# Reviewing a minibinder for a CGNR zinc finger protein

The target is a zinc finger CGNR domain-containing protein from Microbacteriaceae, possibly a single domain of it.

Target sequence: MTFTLLGEPAAIDLLNTLKTAHTPAVDQLDAPGALAEFWRFQSERDPSITALNAEDTRSLRTLVGALIQAIDEGSAPETPVLTAANTILHAAPVQSYLSVRDGHLHVEYTTTARTAEEATRAKLILSALELSDAAAAGRLRHCPAEDCSQMFIATNAKRRWCTAAGCGNRARVSRHAARARVSTRPTR

The starting binder has 64 residues: MNKLVFEKKYKLKDGREQTVSLRLLADNVYYVDVKVGKERVEGIYQAEEGETDLEDIAPKFKLN

Backbone model:
């Protein structure tokens, strides 16, 4: 694996491929094989997802990131973000119908997208929109580690870090080093 | 979707080269990609009425 995939909802995993806590930002998709690995991971979780090329992935990430930011802040996205998102959704309309399985009524959803790529883009937009409940509940979180921009959904109230072994450990080491420097400071 | 419709290079005050690329996402809505060396800034921009020349949009995204 050429970069860290947390296995969050697809929109969050996509957003996390860009490390924005760095100056300049680090685009993990630039690493050899990273783009293909990202989409393979998503396709394994949802076989209706297909790989997008690099430029389609980056533009979709930018759009999804703007939607997630608005959801996280509880604000409206800017008009061009809405227009682009709605254009994607329009190209992959979802139909609903009722079915009966084992004597119980179910609502089924199907997409009528012309291509797997159109369906994939729409799924990423919808993955972002499905974060609204988690955001309202305070479960959509940013990793507090210095130099980390990872987002995640906290299904456990105790989860503070995107990864305990990575970012959690770095924060503990940094606090220890700071305490050690204070302890060795000359008196007077 | 996402077709490259404009790309232009600019020389910055410090001598570095900036490349601005626009890709069409929707009517009058563009994905904007600004690169300088290893740095990249990305955004989504809606062209205003009267912005008929994409060259007029690109300077809005220059670094510096």
């Amino acid at each position: 694996m050429t970069f860290t995939l947390l296995g969050e909802p697809a929109a969050i995993d996509l957003l996390n491929t860009l490390k924005t806590a760095h100056t300049p930002a680090v685009d993990q998709l630039d690493a050899p094989g990273a783009l293909a690995e990202f989409w393979r991971f998503q396709s394994e979780r949802d076989p209706s997802i297909t790989a997008l090329n690099a430029e389609d992935t980056r533009s979709l990430r930018t759009l999804v990131g703007a939607l997630i930011q608005a959801i996280d802040e509880g604000s409206a996205p800017e008009t061009p973000v809405l227009t682009a998102a709605n254009t994607i959704l329009h190209a992959a309309p979802v139909q609903s119908y009722l079915s009966v399985r084992d004597g119980h009524l179910h609502v089924e959803y199907t997409t009528t997208a012309r291509t797997a790529e159109e369906a994939t883009r729409a799924k990423l937009i919808l993955s972002a929109l499905e974060l609204s409940d988690a955001a309202a509940a305070g479960r959509l979180r940013h990793c507090p580690a210095e130099d980390c921009s990872q987002m995640f959904i906290a299904t456990n109230a105790k989860r503070r870090w995107c990864t305990a072994a990575g970012c959690g450990n770095r924060a503990r080491v940094s606090r220890h080093a700071a305490r050690a420097r204070v302890s060795t400071r000359p008196t007077r | 979707m996402n077709k490259l419709v404009f790309e232009k290079k600019y020389k910055l005050k410090d001598g570095r080269e900036q490349t601005v690329s626009l890709r069409l996402l929707a009517d009058n809505v563009y994905y904007v990609d600004v690169k300088v060396g290893k740095e990249r800034v990305e955004g989504i921009y809606q062209a205003e009425e009267g912005e008929t020349d994409l060259e007029d949009i690109a300077p809005k995204f220059k670094l510096n």

The target's site is mostly helical. A polar stretch from Glu55 to Thr62 adjoins a greasier patch around Leu63, Pro80 and Ala84, with the Pro24 to Asp27 loop and Asp30 at one side. The binder meets it mainly with β-strands.

All structures and binding effects here are computed, not measured. Each trial modifies the working design, the best so far. Substituted residues are the binder's, and the partners they touch are the target's.

## Trial 1: Leu25 to Phe, Arg40 to Met

Leu25, on strand 2, rests against Ala84. Arg40, on strand 4, pairs with Asp27 and lies against the like-charged Arg58. Once both are replaced, the predicted interaction is severely undermined. No reliable pose emerges; ring bulk or the lost salt bridge could be responsible.

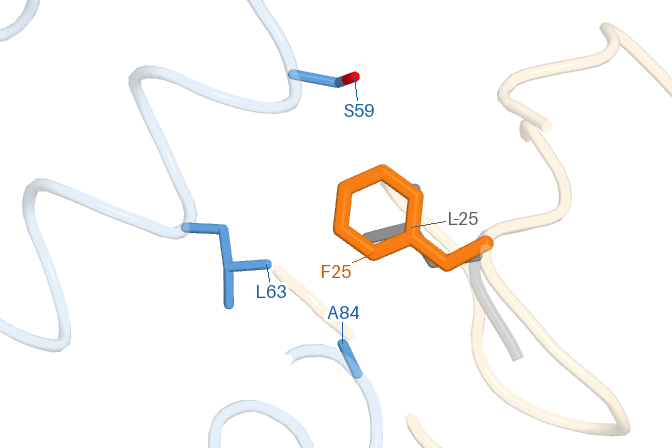
Leu25 to Phe near Ser59, Leu63 and Ala84, with the old side chain gray, the new one orange and target residues blue. These views use one predicted model apiece and draw its polar contacts as dashes; the text counts only contacts that most of the models share.

## Trial 2: Arg23 to His, Glu39 to Tyr

Arg23, on strand 2, forms a salt bridge with Glu55, and Glu39, on strand 4, touches Pro24. With this pair, predicted binding improves, and both substitutions carry forward. His23 still touches Glu55 without the bridge, while Tyr39 covers Pro24 and Val26. An aromatic ring plausibly suits these nonpolar loop residues, though its contribution is not isolated.

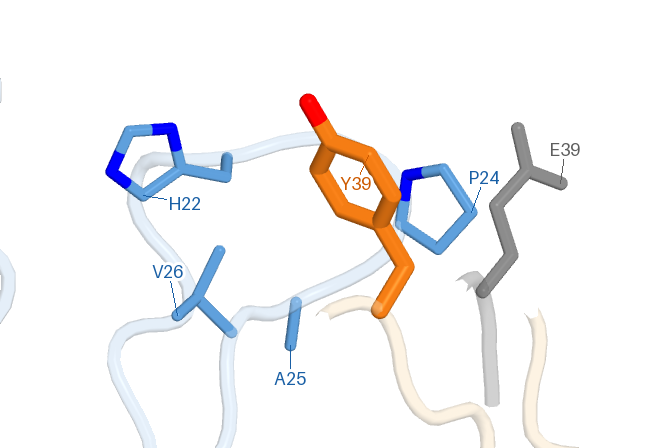
Glu39 to Tyr beside Pro24, Ala25 and Val26.

## Trial 3: Glu7 to Lys, Tyr31 to Ala

Glu7, on strand 1, has no lasting contact. Tyr31, on strand 3, lies across Arg58, Ser59 and Thr62. Modelled engagement of the target intensifies, and this variant becomes the working design. Lys7 forms a salt bridge with Glu55, and Ala31 still reaches Ser59 and Thr62. The new charge pair may help, as may a closer approach to the helix without the ring.

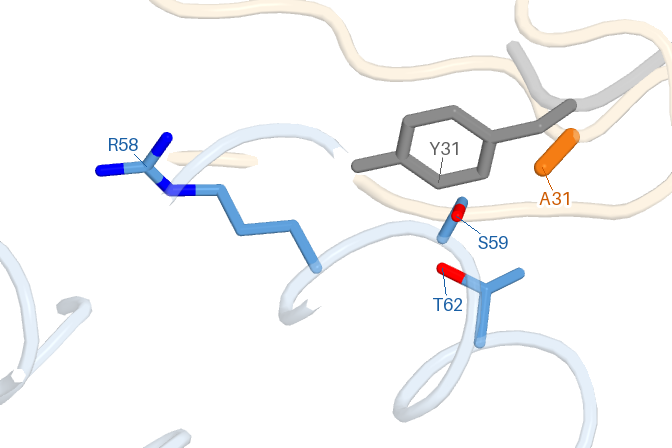
Tyr31 to Ala facing Arg58, Ser59 and Thr62.

## Trial 4: Leu25 to Gln, Arg40 to Lys, Ile44 to Leu

Leu25 touches Ala84, and Ile44, on strand 4, sits against Thr62 and Leu63. Arg40 now bridges Asp27 and Asp30, and its backbone hydrogen-bonds to Ala25. The variant shows a large predicted loss of affinity, with no dependable pose. Lysine keeps the charge but lacks arginine's broad hydrogen-bonding head, and glutamine brings polarity to a greasy patch. Any of the three could be at fault.

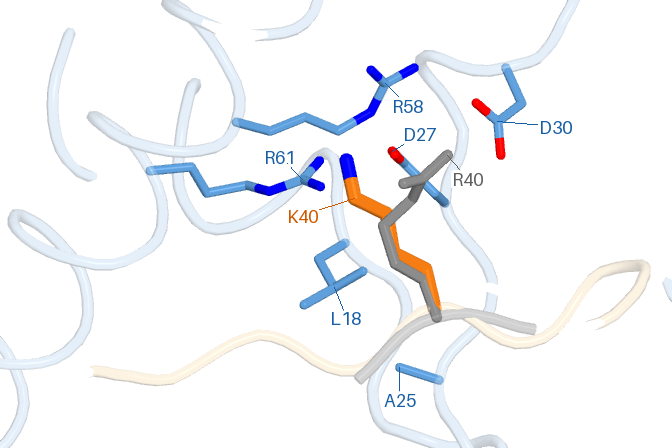
Arg40 to Lys, overlaid on the earlier pose, near Asp27, Asp30 and Arg58.

## Trial 5: Leu25 to His, Arg40 to His, Ile44 to Thr

The same residues change, with Leu25 at Ala84, Arg40 between the aspartates and Ile44 at Thr62 and Leu63. The model suggests that affinity ends up far lower, and the binder finds no settled placement. Two hydrophobic contacts turn polar, and histidine is probably too short and weakly charged to replace Arg40.

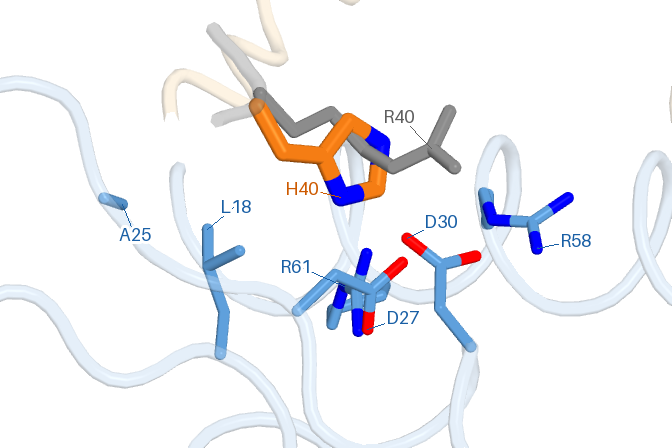
Arg40 to His, overlaid on the earlier pose, near Asp27, Asp30 and Arg58.

## Trial 6: Leu25 to Met, Gly43 to Thr

Leu25 contacts Ala84, while Gly43, on strand 4, only grazes Thr62. What is modelled appears to impair binding greatly. Met25 shifts to Ser59 and Leu63, and Thr43 still just brushes Thr62. These contacts do not explain the drop.

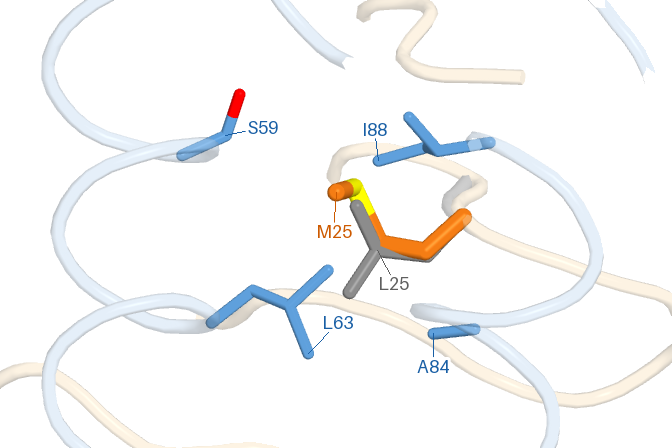
Leu25 to Met among Ser59, Leu63, Ala84 and Ile88.

## Trial 7: Asp33 to Ala, Lys35 to Ile, Tyr39 to Leu

On strand 3, Asp33 lightly touches Arg58 and Lys35 lightly touches Asp30. Tyr39 covers Pro24 and Val26. Once all three change, the computed interaction is badly weakened. Ala33 and Ile35 make no lasting contact, and Leu39 keeps only Pro24. Reduced loop coverage and the removal of two complementary charges are both plausible causes.

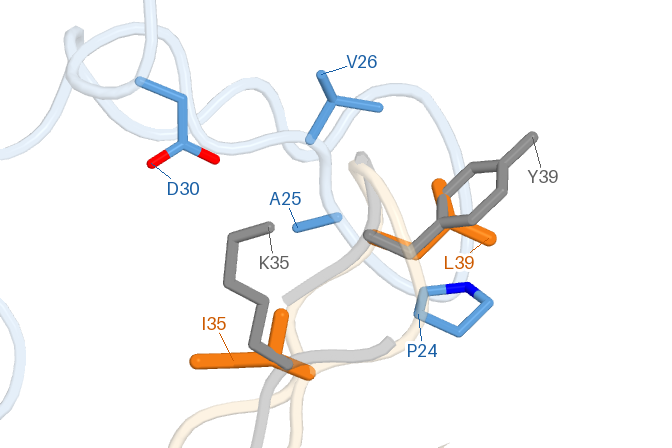
Tyr39 to Leu and Lys35 to Ile, with Pro24, Val26 and Asp30.

## Trial 8: Leu4 to Ile, Leu25 to Thr, Ile44 to Leu

Leu4, on strand 1, skims Glu55; Leu25 meets Ala84, and Ile44 meets Thr62 and Leu63. Predicted binding suffers heavily, and the pose becomes uncertain. Threonine may be too short and polar at 25, or the patch may need isoleucine's shape at 44.

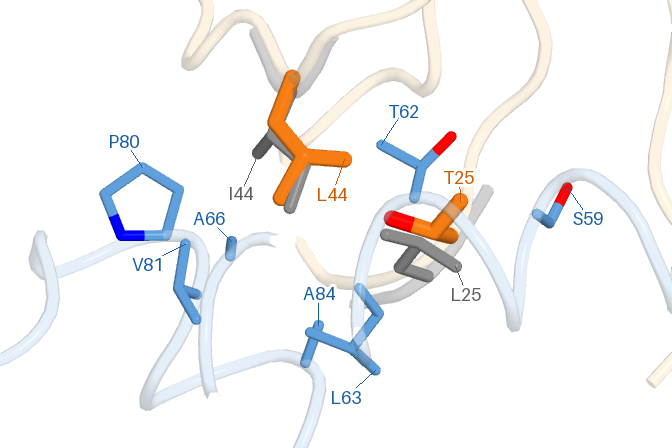
Ile44 to Leu and Leu25 to Thr, with Thr62, Leu63, Pro80 and Ala84.

## Trial 9: His23 to Arg, Ile57 to Leu

His23 hydrogen-bonds to the Glu55 backbone and lies against Asp56 and Ser59. Ile57, in the binder's helix, has no steady partner. Modelled engagement wanes sharply. Yet Arg23 gains a salt bridge with Asp56 and a hydrogen bond to Ser59, so the contacts offer no clear explanation. Leu57 stays off the interface but could affect the binder's fold.

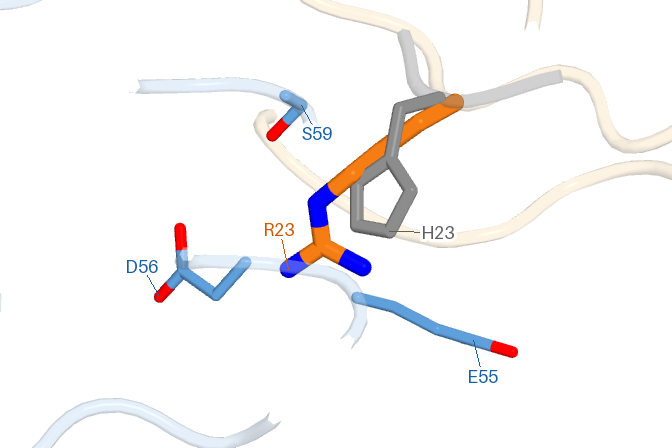
His23 to Arg beside Glu55, Asp56 and Ser59.

## Trial 10: Leu25 to Met, Asn28 to Arg, Glu42 to Gly

Leu25 touches Ala84, and Asn28, in a loop, has no regular contact. Glu42, on strand 4, pairs with Arg61 and hydrogen-bonds to Thr62, but sits near the like-charged Asp27. The result is a predicted gain in affinity, and all three substitutions are kept.

Met25 again reaches Ser59 and Leu63, Arg28 has no partner, and Gly42 only grazes Thr62. Elsewhere, the binder's Lys38 gains a backbone hydrogen bond with Asp27. Since Met25 also appears in trial 6, it is no guarantee of a gain; relief of the repulsion between Glu42 and Asp27 may matter.

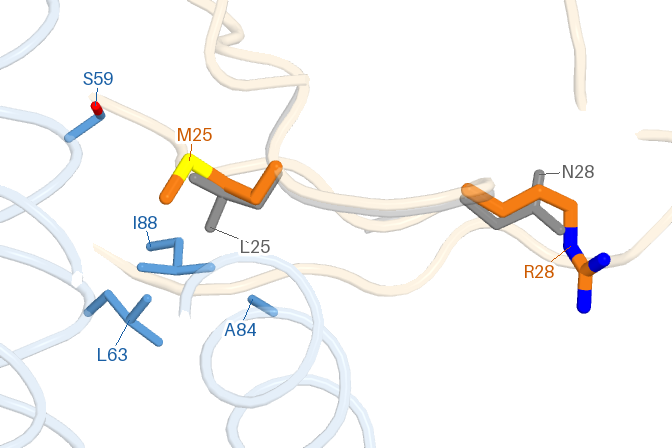
Leu25 to Met and Asn28 to Arg, with Ser59, Leu63, Ala84 and Ile88.

## Trial 11: Gly43 to Thr, Lys62 to Leu

Gly43 brushes Thr62, and the binder's Lys62 is in a loop with no steady contact. The model leaves affinity about where it was, so the working design stands. Neither new side chain adds a contact, and Lys38 loses its backbone bond. Threonine at 43 seems tolerable here, even alongside Met25, so the drop in trial 6 apparently depends on context.

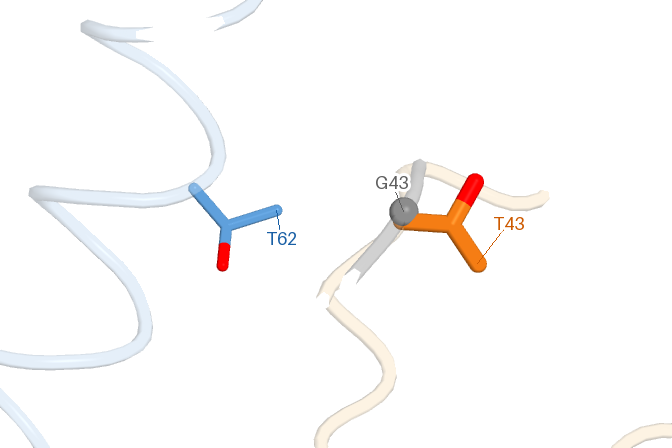
Gly43 to Thr next to Thr62.

## Trial 12: His23 to Gln, Ala26 to Phe

His23 lies against Asp56 and Ser59 and hydrogen-bonds to both. Ala26, on strand 2, touches Thr83 and Thr87. This pair appears to reduce predicted binding greatly. Gln23 keeps the hydrogen bonds but loses the packing, Phe26 adds Ala84, and Met25 slips from Ser59 toward Ala84. The bulky ring may displace the strand, or histidine's flat face may be missed.

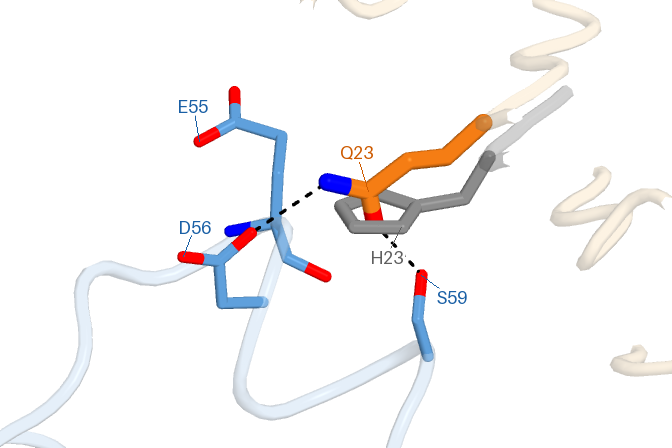
His23 to Gln beside Glu55, Asp56 and Ser59.

## Trial 13: Lys9 to Thr, Val36 to Ile, Gly43 to Thr

Lys9 and Val36, on strands 1 and 3, have no lasting partners, and Gly43 skims Thr62. Once they are replaced, the predicted interaction is roughly preserved, and nothing is adopted. Contacts are unchanged, consistent with these positions contributing little directly.

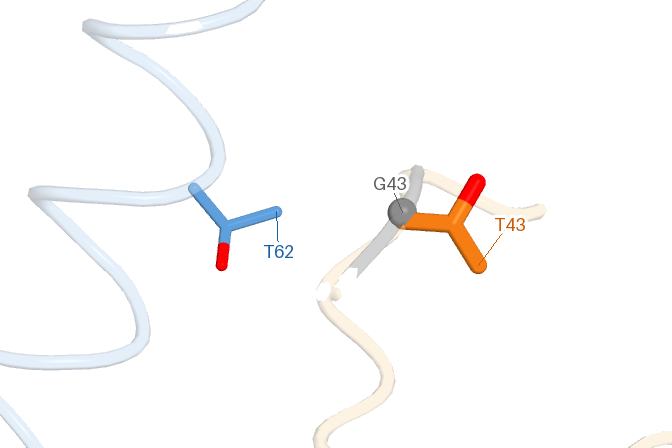
Gly43 to Thr, shown with Thr62.

## Trial 14: His23 to Phe, Lys35 to Arg, Gln46 to Leu

His23 bonds to Asp56 and Ser59, Lys35 now pairs with Asp30, and Gln46, on strand 4, rests on Pro80. Computed binding suffers greatly, with no trustworthy pose. Phenylalanine cannot make histidine's side-chain hydrogen bonds, a plausible cause that is not separated from the other substitutions.

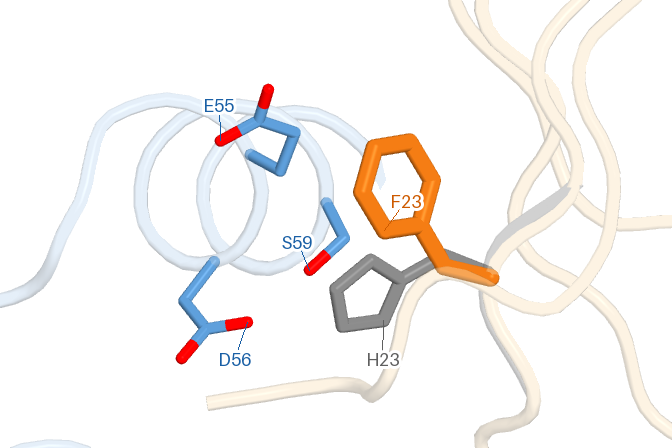
His23 to Phe, overlaid on the earlier pose, near Glu55, Asp56 and Ser59.

## Trial 15: Val41 to Thr, Gly43 to Thr

Val41, on strand 4, sits against Pro24, and Gly43 grazes Thr62. Modelled engagement persists about unchanged, and the working design stays. Thr41 touches Pro24 only faintly, and the Lys7 salt bridge and Lys38 backbone bond disappear, suggesting that neither is essential.

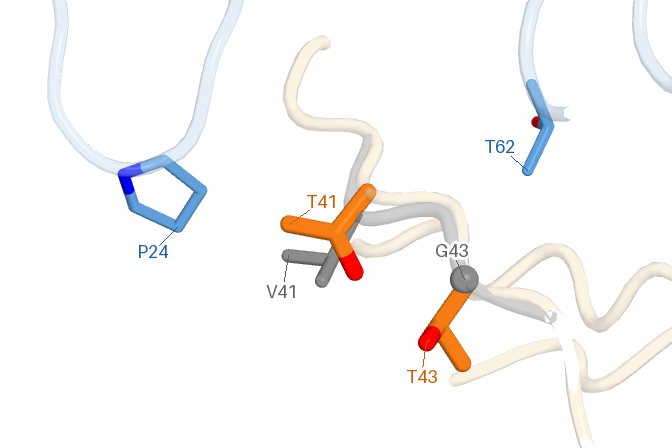
Val41 to Thr and Gly43 to Thr, with Pro24 and Thr62.

## Trial 16: Lys7 to Glu, Ala31 to Tyr, Tyr39 to Glu

Lys7 pairs with Glu55, Ala31 touches Ser59, and Tyr39 covers Pro24 and Val26. Restoring the three starting residues brings a large predicted loss and no reliable pose. Charge repulsion, renewed bulk and a less covered loop may each contribute.

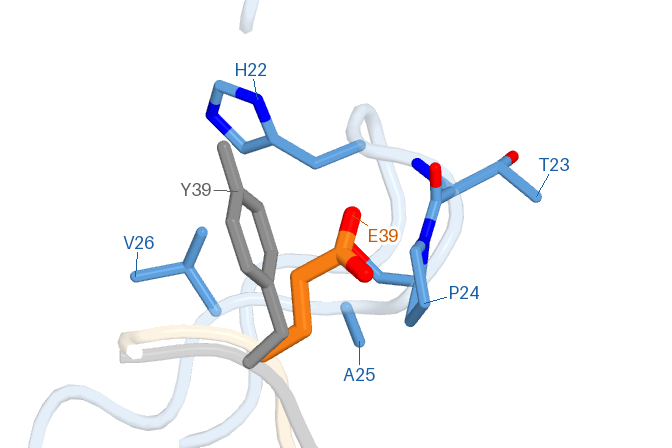
Tyr39 to Glu, overlaid on the earlier pose, near Pro24, Ala25 and Val26.

## What the target wants

The best design comes from trial 10. It combines Lys7, His23, Met25, Arg28, Ala31, Tyr39 and Gly42, and is predicted to bind far better than the start, with a confidently modelled interface.

Final sequence: MNKLVFKKKYKLKDGREQTVSLHLMADRVYAVDVKVGKYRVGGIYQAEEGETDLEDIAPKFKLN

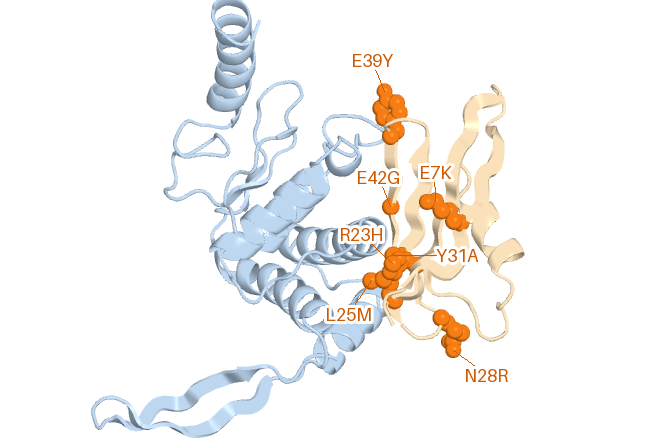
The final complex, with the target pale blue, the binder pale orange and side chains that differ from the start as orange spheres.

Because substitutions always come in groups, these preferences are inferences. Along the target's polar helix, the predictions favor histidine at binder position 23 for Asp56 and Ser59, a small residue at 31, and lysine at 7 near Glu55. Over the greasier patch, they favor methionine or leucine at 25, alanine at 26 and isoleucine at 44, with Val29 and Gln46 against Pro80. At the target's loop, they favor tyrosine at 39, arginine at 40 bridging Asp27 and Asp30, lysine at 35, and glycine over glutamate at 42.

Positions 9, 36, 41, 43 and 62 tolerate the substitutions tried in the final design. The predictions argue against polar residues at 25 or 44, aromatic bulk at 25, 26 or 31, and replacing His23 or Arg40, even where the replacement offers a new salt bridge or keeps the charge.